An antibody approaching this site on a gammaproteobacterial TetR family regulator C-terminal domain faced a mixed chemical problem. The mostly helical surface placed arginines and other polar side chains beside aromatic and aliphatic ones, so neighbouring loops had to meet very different partners.

The target sequence was: MLCQGKCIAVTHGAKVADLSETMRLALKRGTRGIIGRLAQAIEAGMADGSLSIKGSAHDNAESLYQLWLGASVMVKIGRTTHPFEIAMKTTRQILHLSA

The starting antibody Fv was: VH: EVKLEESGGGLVQPGGSMKLSCVASGIDFMLIGISWVRQSPEKGLEWVAEIDMEMLGSATHYAASVKGRFTISRDDSKSSVYLQMNNLRPEDTGIYYCTTPMNIFSEETYWGQGTSLTVSS VL: DIVLTQSPASLAVSLGQRATISCRASESVLYYGENYLNWFQQRPGQPPKLLIYAADELASGVPARFSGSGSGTDFSLNIHPMEEDDTAMYFCQQDLNLKMTFGGGTKLEIK

All structures and binding outcomes here were computational estimates, and none was measured. Numbering runs sequentially along each chain, and residues without a heavy-chain or light-chain label belong to the target. Each step was compared with the parent sequence, the best design up to that point.

The first step combined heavy-chain L56Y with light-chain E34N+L98K. Both leucines had packed on Ala41, and the glutamate had formed salt bridges with Arg29 and Arg32. Compared with the parent sequence, the combination was predicted to reduce affinity sharply. No reliable pose emerged, so the cause could not be traced to any one swap.

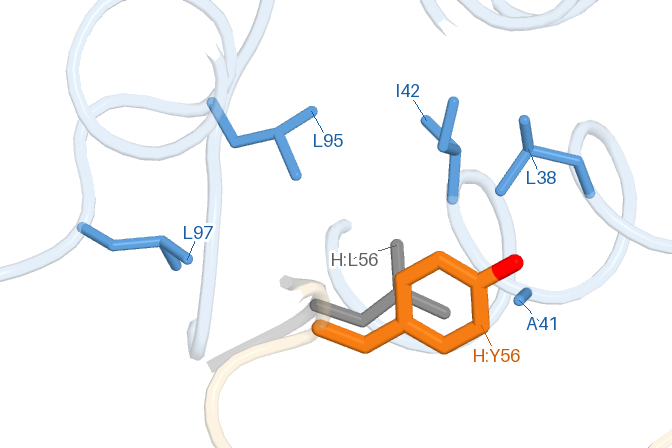
Heavy-chain L56Y near Leu38, Ala41 and Ile42, with the old side chain gray, the new one orange and target residues blue. In every panel, a dashed line is a polar contact in that particular model; the description keeps to bonds found in a majority of the models.

Next came heavy-chain E54Q and light-chain D56E. The glutamate, in CDR-H2, had touched Met88 and paired with Arg92, while the aspartate, in CDR-L2, had paired with Arg29. This variant was modelled as about equal to the parent sequence in binding. The glutamine kept only the Met88 contact, and the longer acid scarcely reached Arg29, suggesting that neither salt bridge was essential.

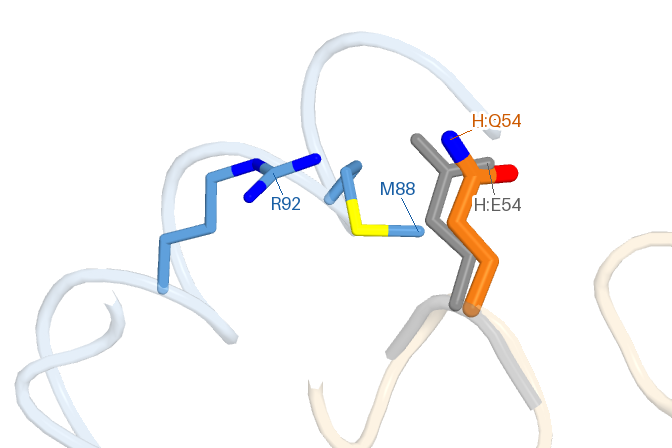
Heavy-chain E54Q with Met88 and Arg92.

Heavy-chain L31I+F105M was tried with light-chain D95S. The leucine had rested on Trp68, the phenylalanine on Val10 and Ser72, and the aspartate had paired with Arg37. These swaps left the predicted interaction neither stronger nor weaker. Isoleucine kept Trp68, methionine kept Ser72 and serine hydrogen-bonded to Arg37, so the replacements probably covered similar ground.

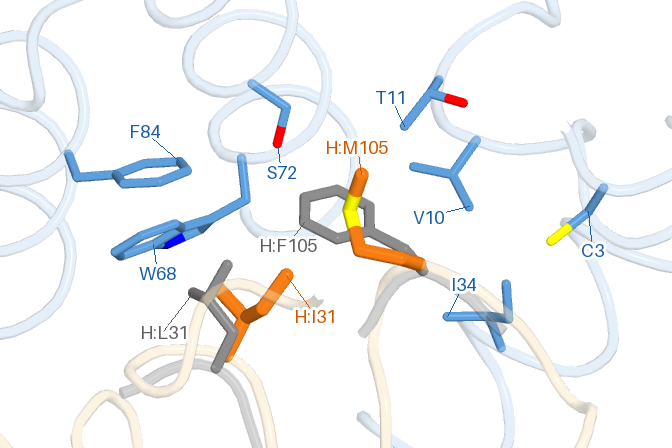
Heavy-chain F105M+L31I with Val10, Trp68 and Ser72.

Heavy-chain S106T was then paired with light-chain N97L. The serine had grazed Lys6 and Ile34, and the asparagine's backbone had hydrogen-bonded to Gln40. The pair was predicted to lower affinity, and it gave no trustworthy pose. Either swap might have disturbed its loop, but there were no contacts to show how.

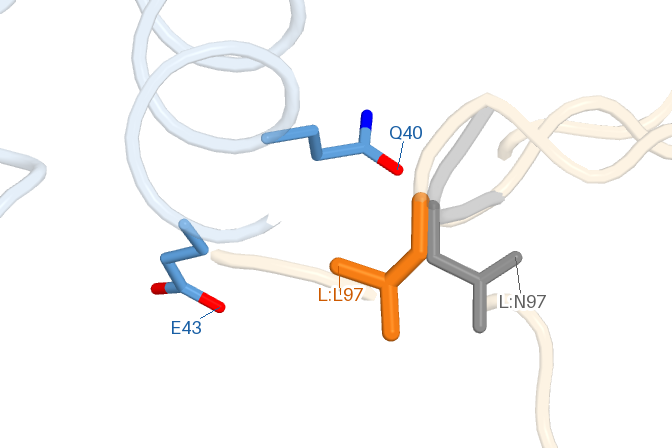
Light-chain N97L with Gln40 and Glu43.

Light-chain Y31F removed a single hydroxyl in CDR-L1. The tyrosine had lain against Gly36, Ala39, Gln40 and Glu43, hydrogen-bonding to the last. The variant was computed to be a much weaker binder than the parent sequence, and could not be placed with confidence. Since phenylalanine retained the ring, the hydroxyl's bond to Glu43 was the likely missing anchor.

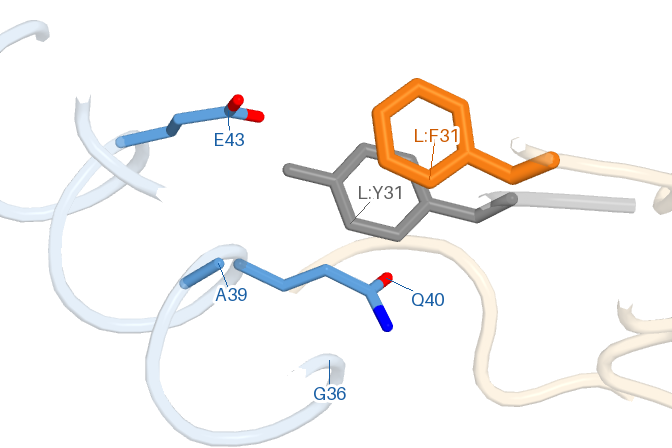
Light-chain Y31F, laid onto the earlier design's pose, with Gly36, Ala39, Gln40 and Glu43.

Heavy-chain I104L altered a CDR-H3 residue that had packed on Trp68. Relative to the parent sequence, it made the predicted interaction stronger, and it was carried forward. Leucine also packed on Trp68, while light-chain Gly33 lost a backbone hydrogen bond to Arg32. These contacts did not explain the gain, though moving the branch point outward may have eased the fit against the indole.

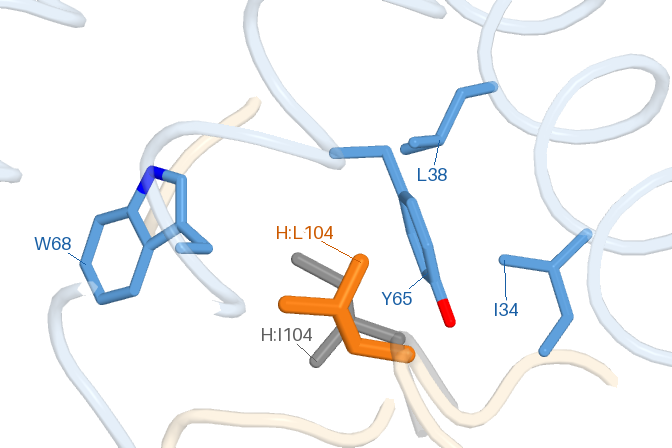
Heavy-chain I104L with Leu38, Tyr65 and Trp68.

The following step joined heavy-chain E54P to light-chain D95E. The old residues had touched Met88 and formed a salt bridge with Arg37, respectively. The pair was predicted to enhance affinity and entered the parent sequence. Proline made only glancing contact with Met88 and Leu97, glutamate kept the salt bridge, and heavy-chain Leu31 gained Phe84. A stiffer CDR-H2 or the acid's longer reach could have been responsible.

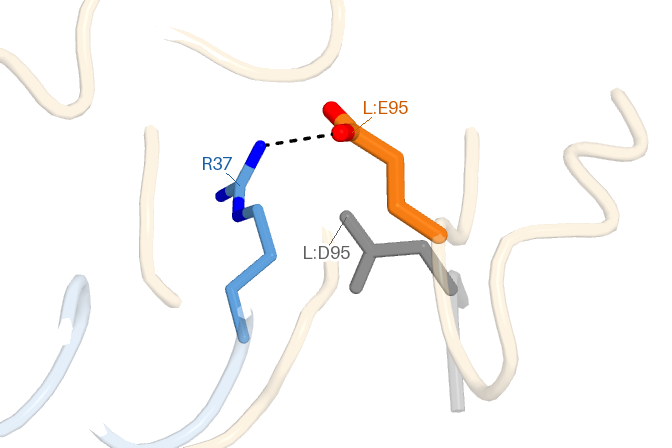
Light-chain D95E with Arg37.

Heavy-chain E107K was combined with light-chain Y32I+L98F. The glutamate had lain on Gly30, Gly33 and Ile34, the tyrosine on His58 and the leucine on Ala41. This variant was a weaker predicted binder and was dropped. Lysine lost Gly30 while the other two kept their partners, and light-chain Tyr31 lost its packing on Ala39 and Glu43. That disturbance, or a positive charge near Arg37, may have been costly.

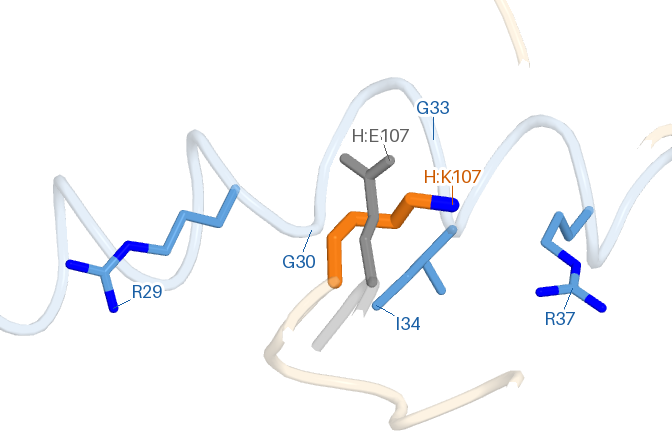
Heavy-chain E107K with Gly30, Gly33, Ile34 and Arg37.

Light-chain Y32E changed the tyrosine that packed on His58. It made the modelled interaction neither stronger nor weaker than that of the parent sequence. Glutamate hydrogen-bonded to His58, perhaps offsetting the missing ring, while heavy-chain Pro101 and light-chain Leu96 lost contacts with Arg37 and Gln40.

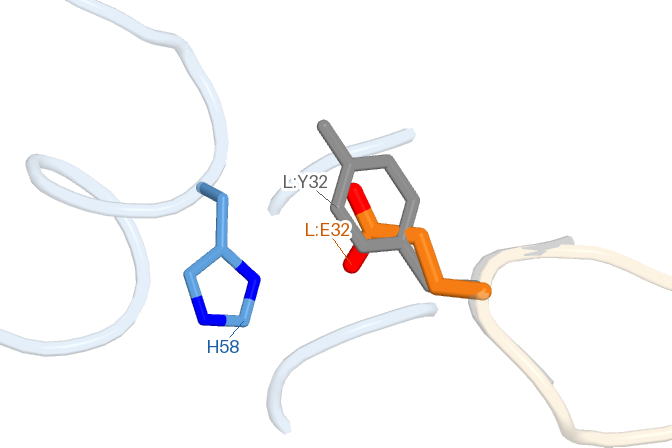
Light-chain Y32E with His58.

Heavy-chain P101S+E107I came next, with light-chain L96R. The proline's backbone had hydrogen-bonded to Arg37, the glutamate had covered Gly30, Gly33 and Ile34, and the leucine had touched Gln40. Together they were predicted to enhance affinity, and all three joined the parent sequence. Serine only brushed Arg37, but isoleucine kept the glutamate's contacts and added packing and a backbone hydrogen bond to Arg37. The new arginine hydrogen-bonded to Gln40. A nonpolar side chain plausibly suited the flat patch left by the glycines, although no swap was tested alone.

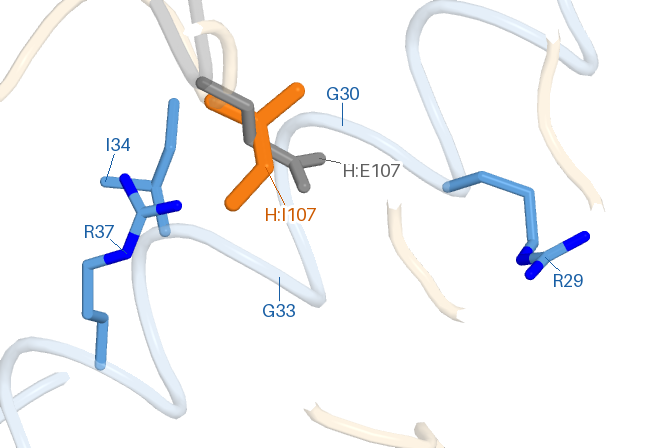
Heavy-chain E107I with Gly30, Gly33, Ile34 and Arg37.

Heavy-chain L104F was tried with light-chain Y32E+E57L. The leucine had packed on Tyr65 and Trp68, the tyrosine on His58, and the glutamate had paired with Arg29. Computed binding was no different from that of the parent sequence. Phenylalanine additionally reached Leu38, the new glutamate hydrogen-bonded to His58, and the new leucine touched Arg29 without a salt bridge. Heavy-chain Met55 lost Leu64, so gains and losses may have cancelled.

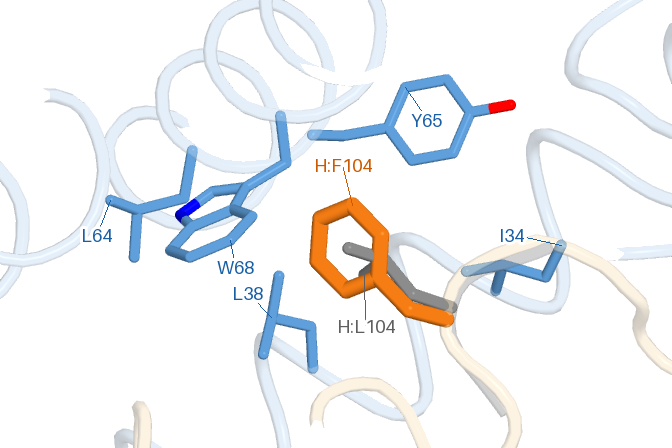
Heavy-chain L104F with Leu38, Tyr65 and Trp68.

Light-chain E34V replaced the acid that bridged Arg29 and Arg32. The swap left the predicted interaction about as strong as before. Valine only packed on Arg32, and light-chain Asp56 also lost its bridge to Arg29. Exposed ion pairs often barely repay the cost of shedding water, which might explain this tolerance. It also suggested that removing this charge had not, by itself, caused the first step's large loss.

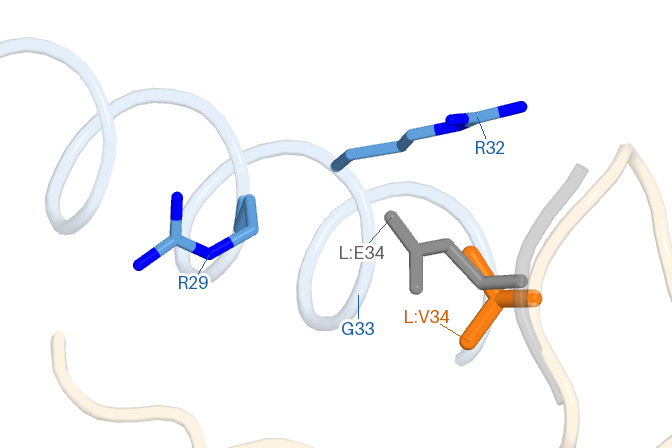
Light-chain E34V with Arg29, Arg32 and Gly33.

Heavy-chain N103D changed a CDR-H3 residue that barely met Ile34. It was predicted to preserve affinity. Aspartate merely skimmed Ile34 and Arg37, probably too distant for its charge to matter.

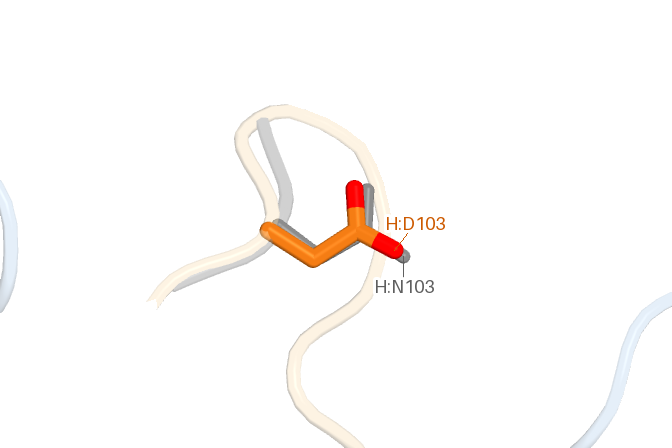
Heavy-chain N103D, with no target residue close enough to draw.

Heavy-chain M102F+N103L altered that asparagine again, along with the methionine resting on Arg37. The variant was modelled to bind much like the parent sequence. Phenylalanine added contacts with Ile34 and Leu38, while leucine stayed peripheral. Heavy-chain Met55 lost Met88 and Thr91, so the added bulk seemed to redistribute packing without improving it.

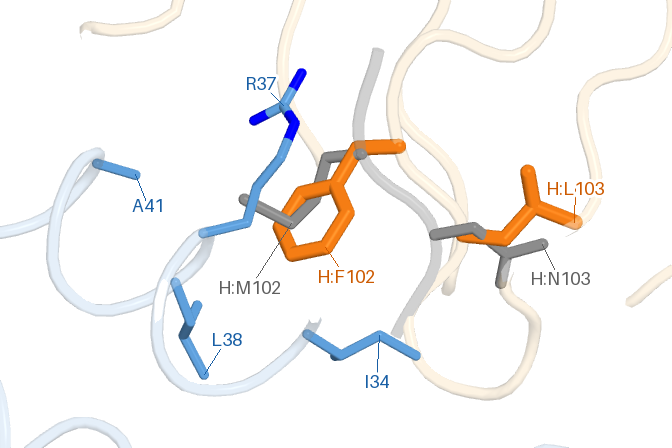
Heavy-chain M102F+N103L with Ile34, Arg37 and Leu38.

Heavy-chain L56F+S106L was combined with light-chain E95D. The leucine had touched Leu38, the serine had skirted Cys7, Ile8, Ile34 and Arg37, and the glutamate had paired with Arg37. Relative to the parent sequence, the predicted interaction was weaker. Phenylalanine added Ala41, Ile42 and Leu95, the new leucine hardly touched Ile34, and aspartate kept the salt bridge. However, heavy-chain Met55 lost Leu64, and heavy-chain Ile107 lost packing on Ile34 and Arg37. The larger side chains may have displaced their neighbours.

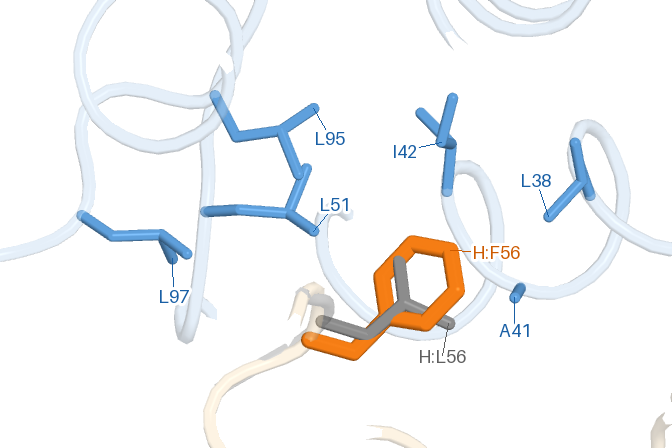
Heavy-chain L56F with Leu38, Ala41, Ile42 and Leu95.

The best design therefore carried heavy-chain E54P+P101S+I104L+E107I and light-chain D95E+L96R. It had a confidently modelled interface and was predicted to bind far better than the starting antibody.

Its sequence was: VH: EVKLEESGGGLVQPGGSMKLSCVASGIDFMLIGISWVRQSPEKGLEWVAEIDMPMLGSATHYAASVKGRFTISRDDSKSSVYLQMNNLRPEDTGIYYCTTSMNLFSIETYWGQGTSLTVSS VL: DIVLTQSPASLAVSLGQRATISCRASESVLYYGENYLNWFQQRPGQPPKLLIYAADELASGVPARFSGSGSGTDFSLNIHPMEEDDTAMYFCQQERNLKMTFGGGTKLEIK

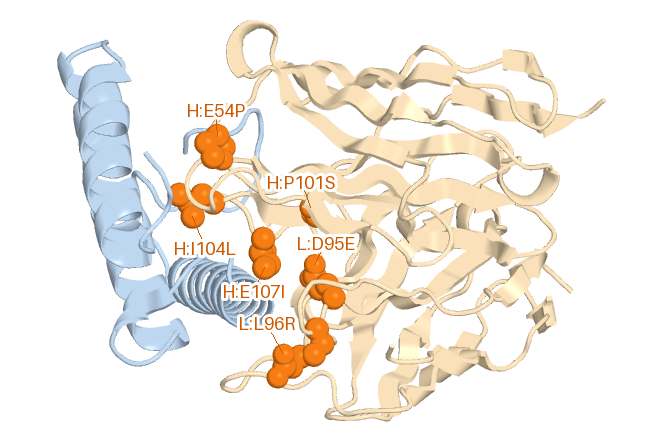
The final complex, with the target pale blue, the binder pale orange and side chains differing from the start as orange spheres.

For this target, the predictions favored nonpolar heavy-chain contacts around Trp68, supplied by heavy-chain Leu31, Met55, Leu104 and Phe105. Leucine over isoleucine at heavy-chain 104 was the only gain isolated to one swap. On the polar side, they favored keeping light-chain Tyr31 with its hydroxyl toward Glu43. As parts of combinations, they also favored heavy-chain Ile107 on the Gly30 to Arg37 stretch, light-chain Glu95 at Arg37, light-chain Arg96 at Gln40 and proline at heavy-chain 54.

Individual salt bridges to Arg29 and Arg32 appeared negotiable, as did light-chain 32 and heavy-chain 103. The clearest thing to avoid was phenylalanine at light-chain 31. Aromatics at heavy-chain 56, larger residues at heavy-chain 106, lysine at heavy-chain 107 and replacements at light-chain 97 or 98 also deserved caution, having appeared only in combinations predicted to bind more weakly.